Tuning a minibinder against a DUF1795 protein

The target is a DUF1795 domain-containing protein from Planctomycetia.

Target sequence: MNTFERDRIVIRYPTNWTVDEAEDPESGGWTVTVSSPDTAFFMMSLQPDARDPGDLADQTLEALKGEYKELDSEEVMETICGQPAIGFNADFLTVDTATNCRVRCMDTFAGPLLLLTQVSEYDREQNEPVLNAIIKSLNVDAE

Starting minibinder sequence: EETAFERLLAAFKALLSEFPEAFEDETEEEDGEERFQRYIRIMRQFNRAIVRIIVMLVSLKNRGGGGDEVDRLEEVVREFREEREEMERRR

This is the structural model for those sequences.
Amino acid sequence: MNTFERDRIVIRYPTNWTVDEAEDPESGGWTVTVSSPDTAFFMMSLQPDARDPGDLADQTLEALKGEYKELDSEEVMETICGQPAIGFNADFLTVDTATNCRVRCMDTFAGPLLLLTQVSEYDREQNEPVLNAIIKSLNVDAE
Amino acid sequence: EETAFERLLAAFKALLSEFPEAFEDETEEEDGEERFQRYIRIMRQFNRAIVRIIVMLVSLKNRGGGGDEVDRLEEVVREFREEREEMERRR
């Protein structure tokens, strides 16, 4: 297991998954993407300029609907890392394969945080448990 | 010196430029199933890139003052969408 840590936000992920980071110095925000050897991936994005987690989730869903016109979605609220999280589960078709995308947004001391997982039906049985484990490893007040 | 945004943009454009080579018909030994599986893998990478860019676009729009950066990323999304549509027509 490898560890990613920034702004006291920590996740753990498999050693054979790869990490890409992007940052926005003007906002202080950043995005990390943790990709499987296939196309399944986890993404975590700190977005300090977002109004609040609910608005961030709504903006993200609206943008996804703009790209995937036949996207089905379901609002979800749950607890992640002891924190309230709000977002959605979305399903859409990509190249005749169902793709599941899950977004959860929550407050952190560094600002609103977006969590996203994506997995195709092809490798869902294999990779969805890994994506769930990455989310379960989340700590937003690490020391 | 390149900004973090310019590096990100370059990475997505590099990914986009790799895919014309993936659809070369220079070998006739690849059977239809192998070609279809390669097409599926490429399309999944395209969809992954699009989702990553969408999340970055949300961030830039919330920050404000990033109109040029938003326009440039929206152009990259359009390019990915166009290439995806072309590949679907050719499958």
């Amino acid at each position: 297991m490898n560890t990613f840590e920034r702004d006291r936000i920590v996740i753990r992920y498999p050693t054979n998954w790869t990490v890409d980071e992007a940052e926005d110095p003007e906002s202080g925000g950043w995005t990390v993407t943790v990709s499987s050897p296939d196309t399944a991936f986890f993404m975590m994005s700190l977005q300090p300029d977002a109004r609040d987690p609910g608005d961030l989730a709504d903006q993200t869903l609206e943008a996804l609907k703009g790209e995937y016109k036949e996207l089905d979605s379901e609002e979800v609220m749950e607890t992640i890392c002891g924190q309230p999280a709000i977002g959605f589960n979305a399903d859409f078709l990509t190249v005749d394969t169902a793709t599941n995308c899950r977004v959860r947004c929550m407050d952190t001391f560094a600002g609103p945080l977006l969590l996203l997982t994506q997995v195709s039906e092809y490798d869902r049985e294999q990779n969805e448990p890994v994506l769930n484990a990455i989310i379960k490893s989340l700590n937003v007040d690490a020391e | 010196e390149e900004t973090a945004f310019e590096r990100l943009l370059a990475a997505f454009k590099a990914l986009l430029s790799e895919f014309p080579e993936a659809f070369e018909d220079e070998t006739e030994e690849e059977d239809g199933e192998e070609r279809f599986q390669r097409y599926i893998r490429i399309m999944r990478q395209f969809n992954r890139a699009i989702v990553r860019i969408i999340v970055m676009l949300v961030s830039l729009k919330n920050r404000g003052g990033g109109g040029d950066e938003v326009d440039r990323l929206e152009e990259v999304v359009r390019e990915f969408r166009e290439e995806r549509e072309e590949m679907e027509r050719r499958r």

Every structure and outcome here is a computed prediction, not a measurement.

The first candidate changes the binder's second helix: isoleucine in place of Asn47, phenylalanine in place of Val55, arginine in place of Met56 and isoleucine in place of Val58. On the target, Asn47 touches Tyr68 and Thr94, Val55 meets Met43 and Gln47, and Val58 meets Gln59, while Met56 has no steady partner. Versus the starting design, this variant is probably the stronger binder, and it becomes the running best.

Phe55 spreads across the target's strands at Met43, Ser45, Leu114 and Leu116. Ile47 reaches target Phe41, Ile58 adds target Thr60, and Arg56 forms a salt bridge with target Asp24. Fuller hydrophobic packing and the new charge pair may both help, but no single substitution can take the credit.

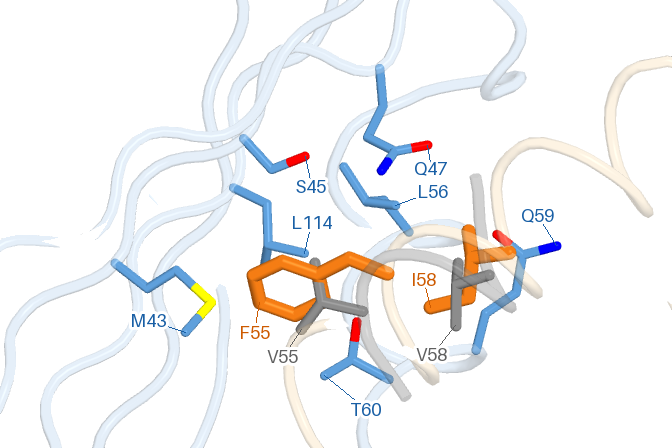
Phenylalanine in place of Val55 and isoleucine in place of Val58 near target Met43, Gln59 and Leu114, with old side chains gray, new ones orange and target residues blue. Dashes in these pictures mark polar contacts in a single prediction; a bond that most other predictions lack is treated as absent in the text.

Next comes proline in place of Met87, a third-helix residue resting on target Val95. If the binder takes this on, its engagement will likely be severely impaired. No reliable complex is predicted. Proline lacks the backbone hydrogen that a helix relies on, so it may distort the binder itself.

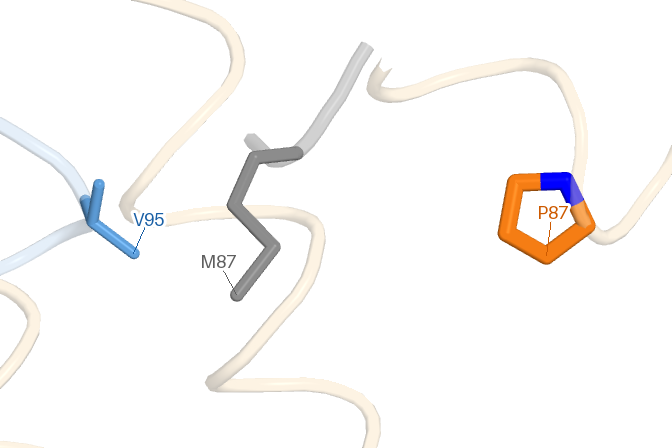
Proline in place of Met87 near target Val95, overlaid on the earlier design's pose.

Another candidate puts isoleucine in place of both Arg52 and Arg56, tyrosine in place of Ser59 and leucine in place of Arg63. The arginines pair with the target's acidic Asp20, Asp24 and Glu26, and Ser59 hydrogen-bonds to Asp24. This set likely disfavors complex formation strongly. The binder's placement becomes uncertain, plausibly because the acidic patch loses its positive partners.

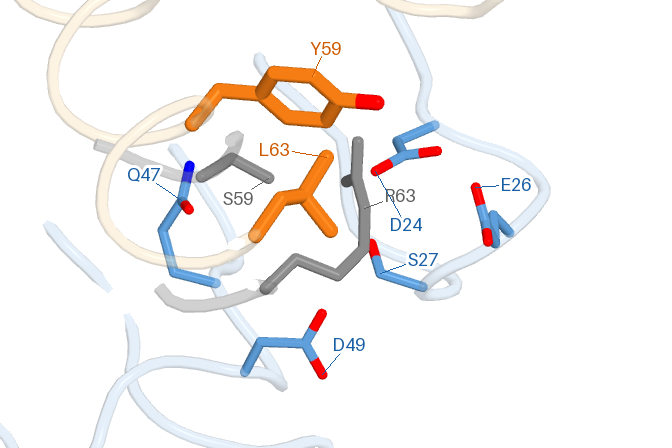
Leucine in place of Arg63 and tyrosine in place of Ser59 near target Asp24, Glu26 and Asp49.

Methionine in place of Arg44 changes a second-helix residue that only grazes target Thr39. Predicted affinity stays about the same, and the arginine is kept. Met44 lies against target Thr39 and Thr94, but binder Ile47 loses target Phe41 and Gln118, so gains and losses may cancel.

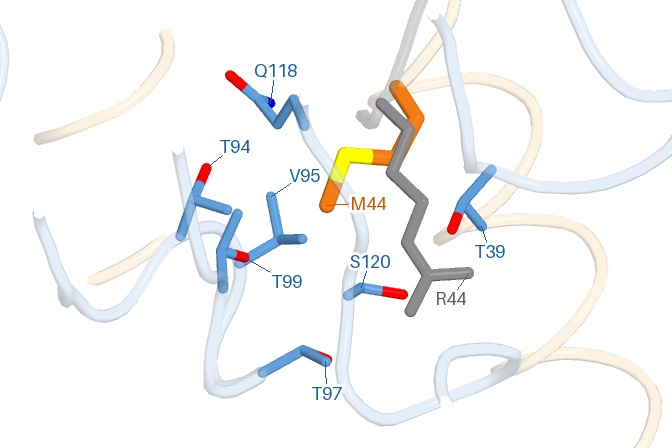
Methionine in place of Arg44 near target Thr39, Thr94 and Gln118.

The next candidate has phenylalanine in place of Arg44, methionine in place of Arg52, aspartate in place of Asn62 and isoleucine in place of Arg63. Arg44 skims target Thr39, Arg52 and Arg63 serve the acidic patch, and Asn62 touches target Asp49, Ala50 and Gln59. The combination is predicted to make a far worse binder, with no dependable bound arrangement. Removing salt bridges while adding negative charge near Asp49 may be responsible.

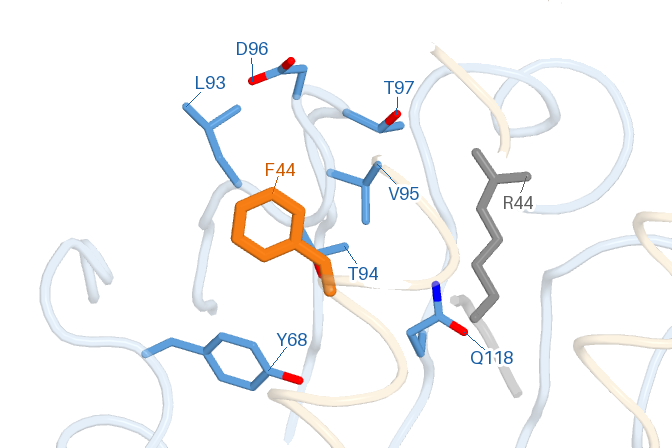
Phenylalanine in place of Arg44 near target Tyr68, Thr94 and Gln118, overlaid on the earlier design's pose.

Now consider alanine in place of Arg52, phenylalanine in place of both Ile54 and Ile58, and tyrosine in place of Phe55. Arg52 pairs with target Asp20, Phe55 covers the target's strands, and the isoleucines meet a target helix at Gln59, Thr60 and Ala63. If these substitutions were made, binding would probably be badly compromised. There are no trustworthy contacts to inspect, but crowded rings and the lost charge are both suspects.

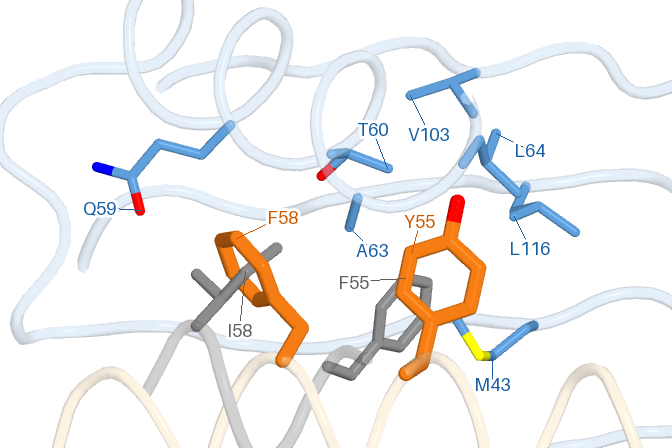
Tyrosine in place of Phe55 and phenylalanine in place of Ile58 near target Met43, Thr60 and Leu116.

Another set places arginine in place of the binder's Met43, tryptophan in place of Phe55, tyrosine in place of Arg63 and arginine in place of Glu69. In that order, the old residues face the target's Val95, hydrophobic strands, acidic patch and like-charged Glu26. Versus the running best, this variant is probably much the weaker binder. It finds no convincing position, perhaps because tryptophan is too bulky or arginine suits the nonpolar Val95 poorly.

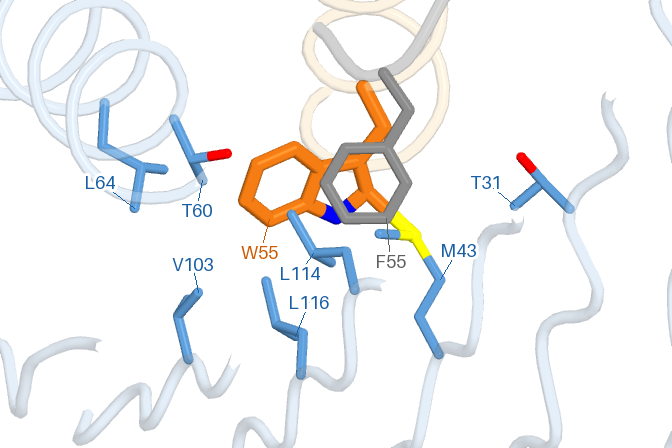
Tryptophan in place of Phe55 near target Met43, Leu114 and Leu116.

Glutamine in place of Arg44 comes with leucine in place of Arg81. Arg44 brushes target Thr39, while Arg81, on the third helix, forms a salt bridge with target Glu67. With this pair, engagement will likely be impaired. Gln44 gains hydrogen bonds to the target's Thr39 backbone and Gln118, but Leu81 hardly reaches Glu67. The lost salt bridge is a plausible cause, though it is not tested alone.

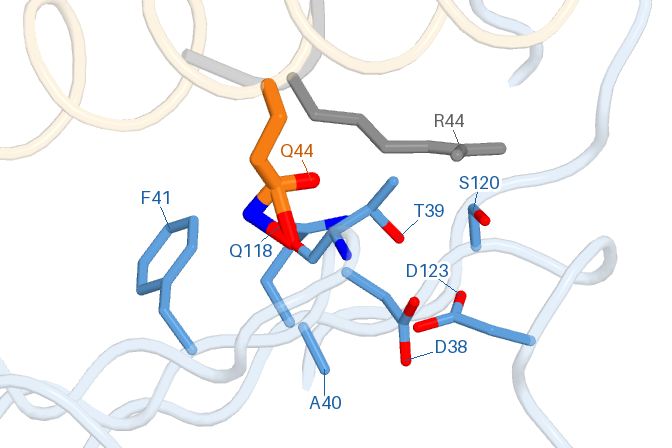
Glutamine in place of Arg44 near target Thr39, Phe41 and Gln118.

The following candidate carries tyrosine in place of Phe55, glutamate in place of both Arg56 and Arg63, and alanine in place of Val77. Phe55 sits on the target's strands, both arginines pair with target Asp24, and Val77 touches target Glu67. These substitutions likely weigh heavily against complex formation. No reliable structure emerges, and repulsion between the new glutamates and the acidic patch is a reasonable guess.

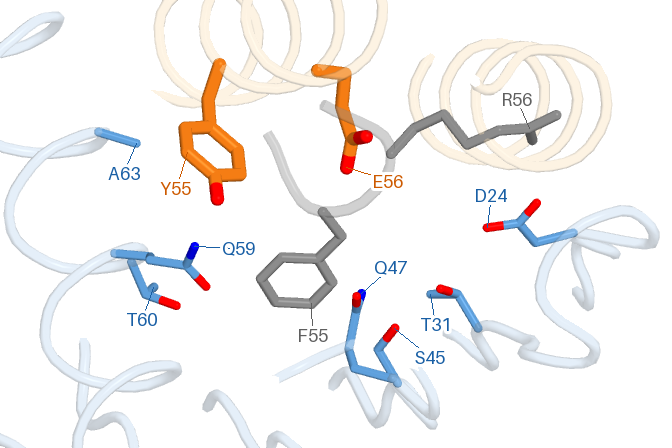
Tyrosine in place of Phe55 and glutamate in place of Arg56 near target Asp24, Ser45 and Thr60, overlaid on the earlier design's pose.

Leucine in place of Ile40 is paired with alanine in place of Ser59. Ile40 touches target Thr39 and Tyr122, and Ser59 bonds to target Asp24. Predicted affinity is essentially level, so neither is adopted. Leu40 retains Tyr122 and Ala59 makes a backbone hydrogen bond with target Gln47, suggesting that the serine hydroxyl is dispensable.

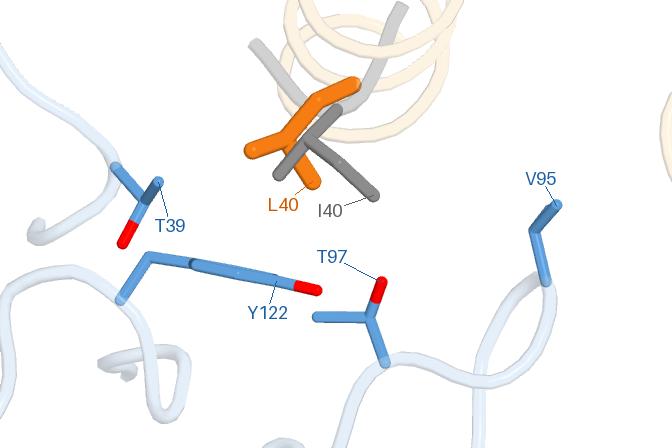
Leucine in place of Ile40 near target Thr39 and Tyr122.

Next are tyrosine in place of Phe36, which leans on target Tyr122, and alanine in place of Arg63, which pairs with target Asp24 and Glu26. They make for a roughly unchanged binder in the prediction, and the running best stands. Tyr36 has no steady contact and Ala63 makes little, but binder Arg56 picks up a salt bridge to Glu26, possibly covering for the missing arginine.

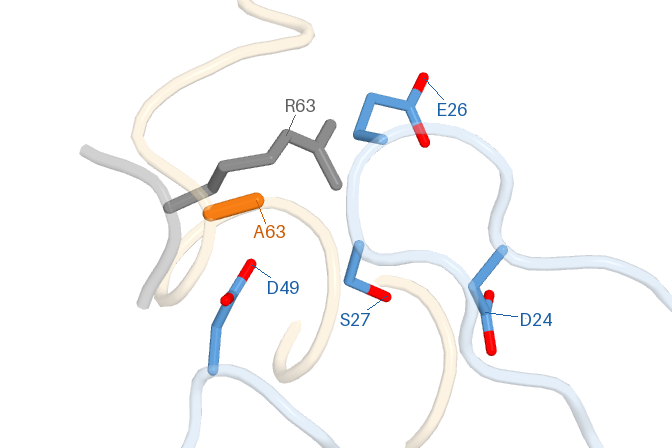
Alanine in place of Arg63 near target Asp24, Glu26 and Asp49.

Histidine in place of Arg48 arrives with leucine in place of Asn62. Arg48 lies on target Thr33 and Phe41 and hydrogen-bonds to Ser35, while Asn62 bonds to target Gln59. If both were swapped in, binding would probably suffer greatly. His48 keeps its packing and Leu62 touches target Ala50, but those hydrogen bonds vanish, and binder Phe55 loses target Ser45 and Gln47. The polar links may help seat the helix.

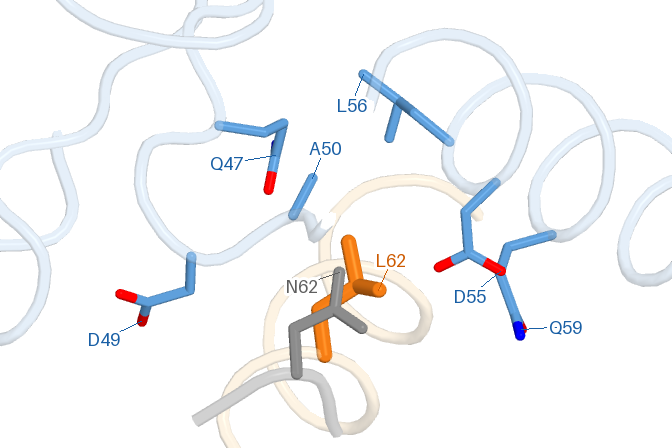
Leucine in place of Asn62 near target Asp49, Ala50 and Gln59.

Aspartate in place of Phe55 replaces the ring lying on target Met43, Leu114 and Leu116. Versus the running best, this is probably a far weaker binder, and it cannot be placed with confidence. A short, charged side chain presumably leaves the hydrophobic surface unfilled and is costly to bury.

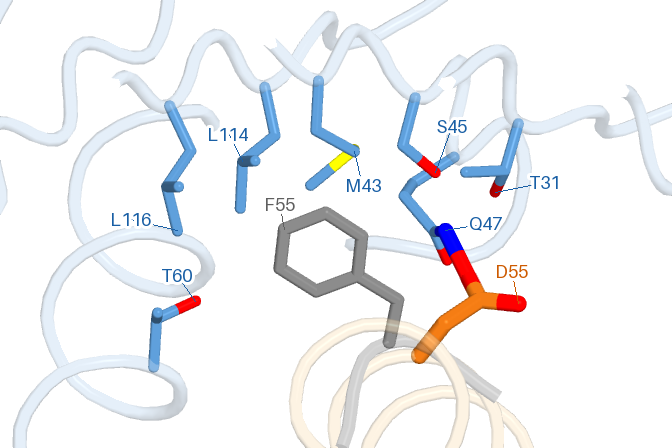
Aspartate in place of Phe55 near target Met43, Leu114 and Leu116.

Histidine in place of Ile40 alters the contact with the target's loop residues Thr39 and Tyr122. If the binder takes this on, engagement will likely be preserved without a gain, so isoleucine stays. His40 hydrogen-bonds to target Thr97 instead, which suggests that this position can trade partners cheaply.

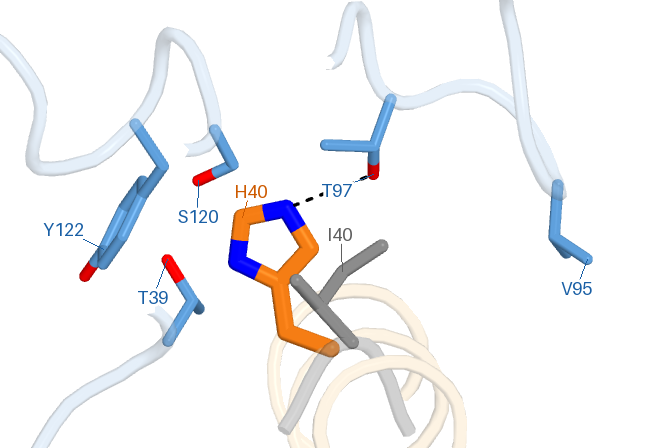
Histidine in place of Ile40 near target Thr39, Thr97 and Tyr122.

Tyrosine in place of Val51 enlarges a second-helix residue facing target Phe41, Met43 and Leu116. It likely favors complex formation and joins the running best. Tyr51 keeps those partners, reaches target Leu64, and hydrogen-bonds to target Tyr68 and Gln118. The site appears to have room for a ring, along with polar groups to satisfy its hydroxyl.

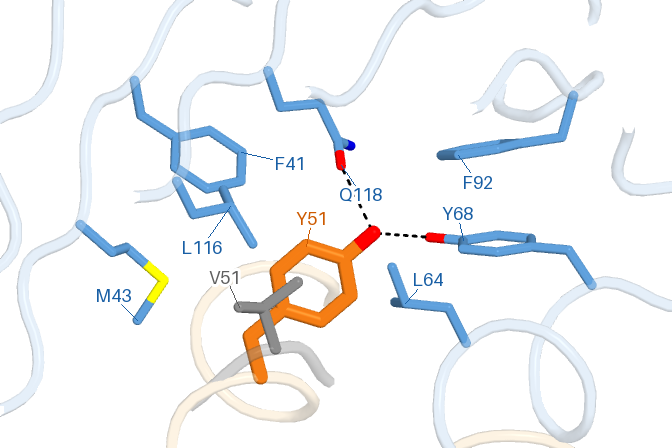
Tyrosine in place of Val51 near target Phe41, Leu64, Tyr68 and Gln118.

Then come arginine in place of Gln37, which has no steady target partner, and glutamine in place of Arg48, which contacts target Thr33, Ser35 and Phe41. Predicted affinity goes up, and both are carried forward. Arg37 also lacks a partner, while Gln48 keeps the packing and the Ser35 hydrogen bond that histidine lacked. Binder Ile40 and Arg44 adjust their contacts nearby, but nothing clearly explains the gain.

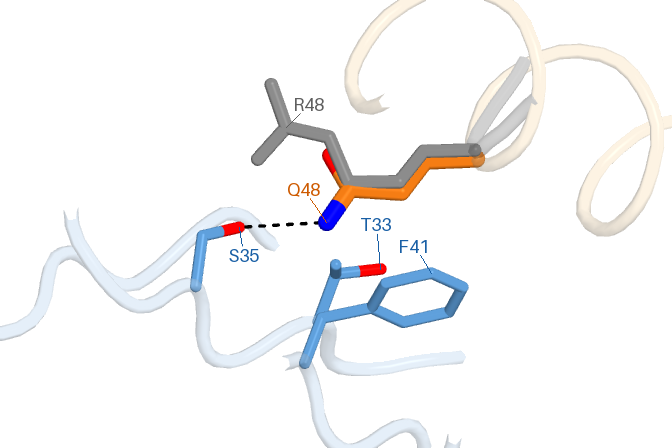
Glutamine in place of Arg48 near target Thr33, Ser35 and Phe41.

In the first helix, a candidate has proline in place of Ala4 and isoleucine in place of Pro20. Ala4 just grazes target Glu26, and Pro20 has no lasting contact. The pair makes for a better predicted binder and is kept. Neither new residue steadily touches the target, so the contacts leave this unexplained. An effect on the binder's fold is possible, since proline is generally better tolerated near a helix's start than further along it.

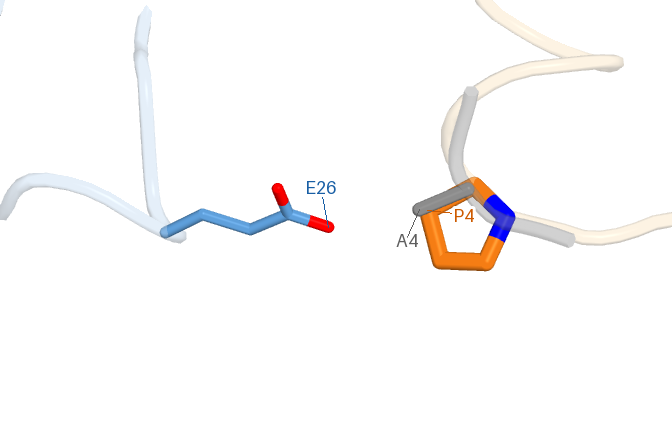
Proline in place of Ala4 near target Glu26.

That candidate is the overall best, with a confidently modelled interface and far better predicted binding than the start. It carries Pro4, Ile20, Arg37, Ile47, Gln48, Tyr51, Phe55, Arg56 and Ile58.

Final sequence: EETPFERLLAAFKALLSEFIEAFEDETEEEDGEERFRRYIRIMRQFIQAIYRIIFRLISLKNRGGGGDEVDRLEEVVREFREEREEMERRR

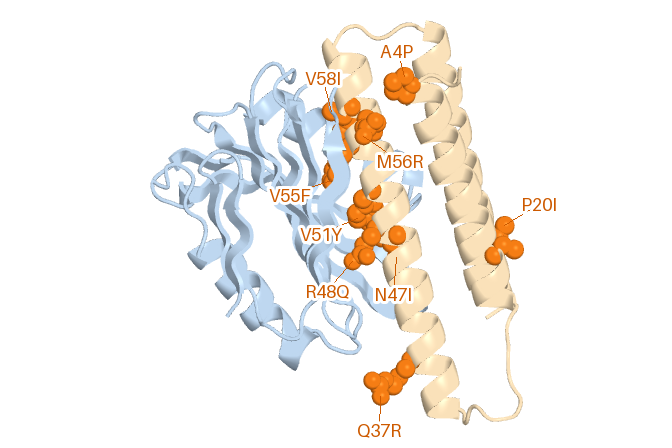
The final complex, with the target pale blue, the binder pale orange and side chains that differ from the start as orange spheres.

The predictions favor a binder whose second helix lays a hydrophobic face across the target's Phe41, Met43, Leu114 and Leu116. At its center are tyrosine at binder position 51, which both packs and hydrogen-bonds, and phenylalanine at 55, flanked by isoleucines at 47, 54 and 58. Around this core, the favored designs keep hydrogen-bonding side chains at 48 and 62, for target Ser35 and Gln59. They also keep arginines facing the target's acids: 56 toward Asp24, 81 and 84 toward Glu67, and 91 toward Asp96. Binder positions 36, 40, 44, 59 and 63 appear to tolerate some change.

The predictions argue directly against aspartate at 55 and proline at 87. Less certainly, because the substitutions came in groups, they discourage rings larger than phenylalanine at 55, removing Arg52 or Arg81, and facing the acidic patch with several nonpolar or negatively charged side chains.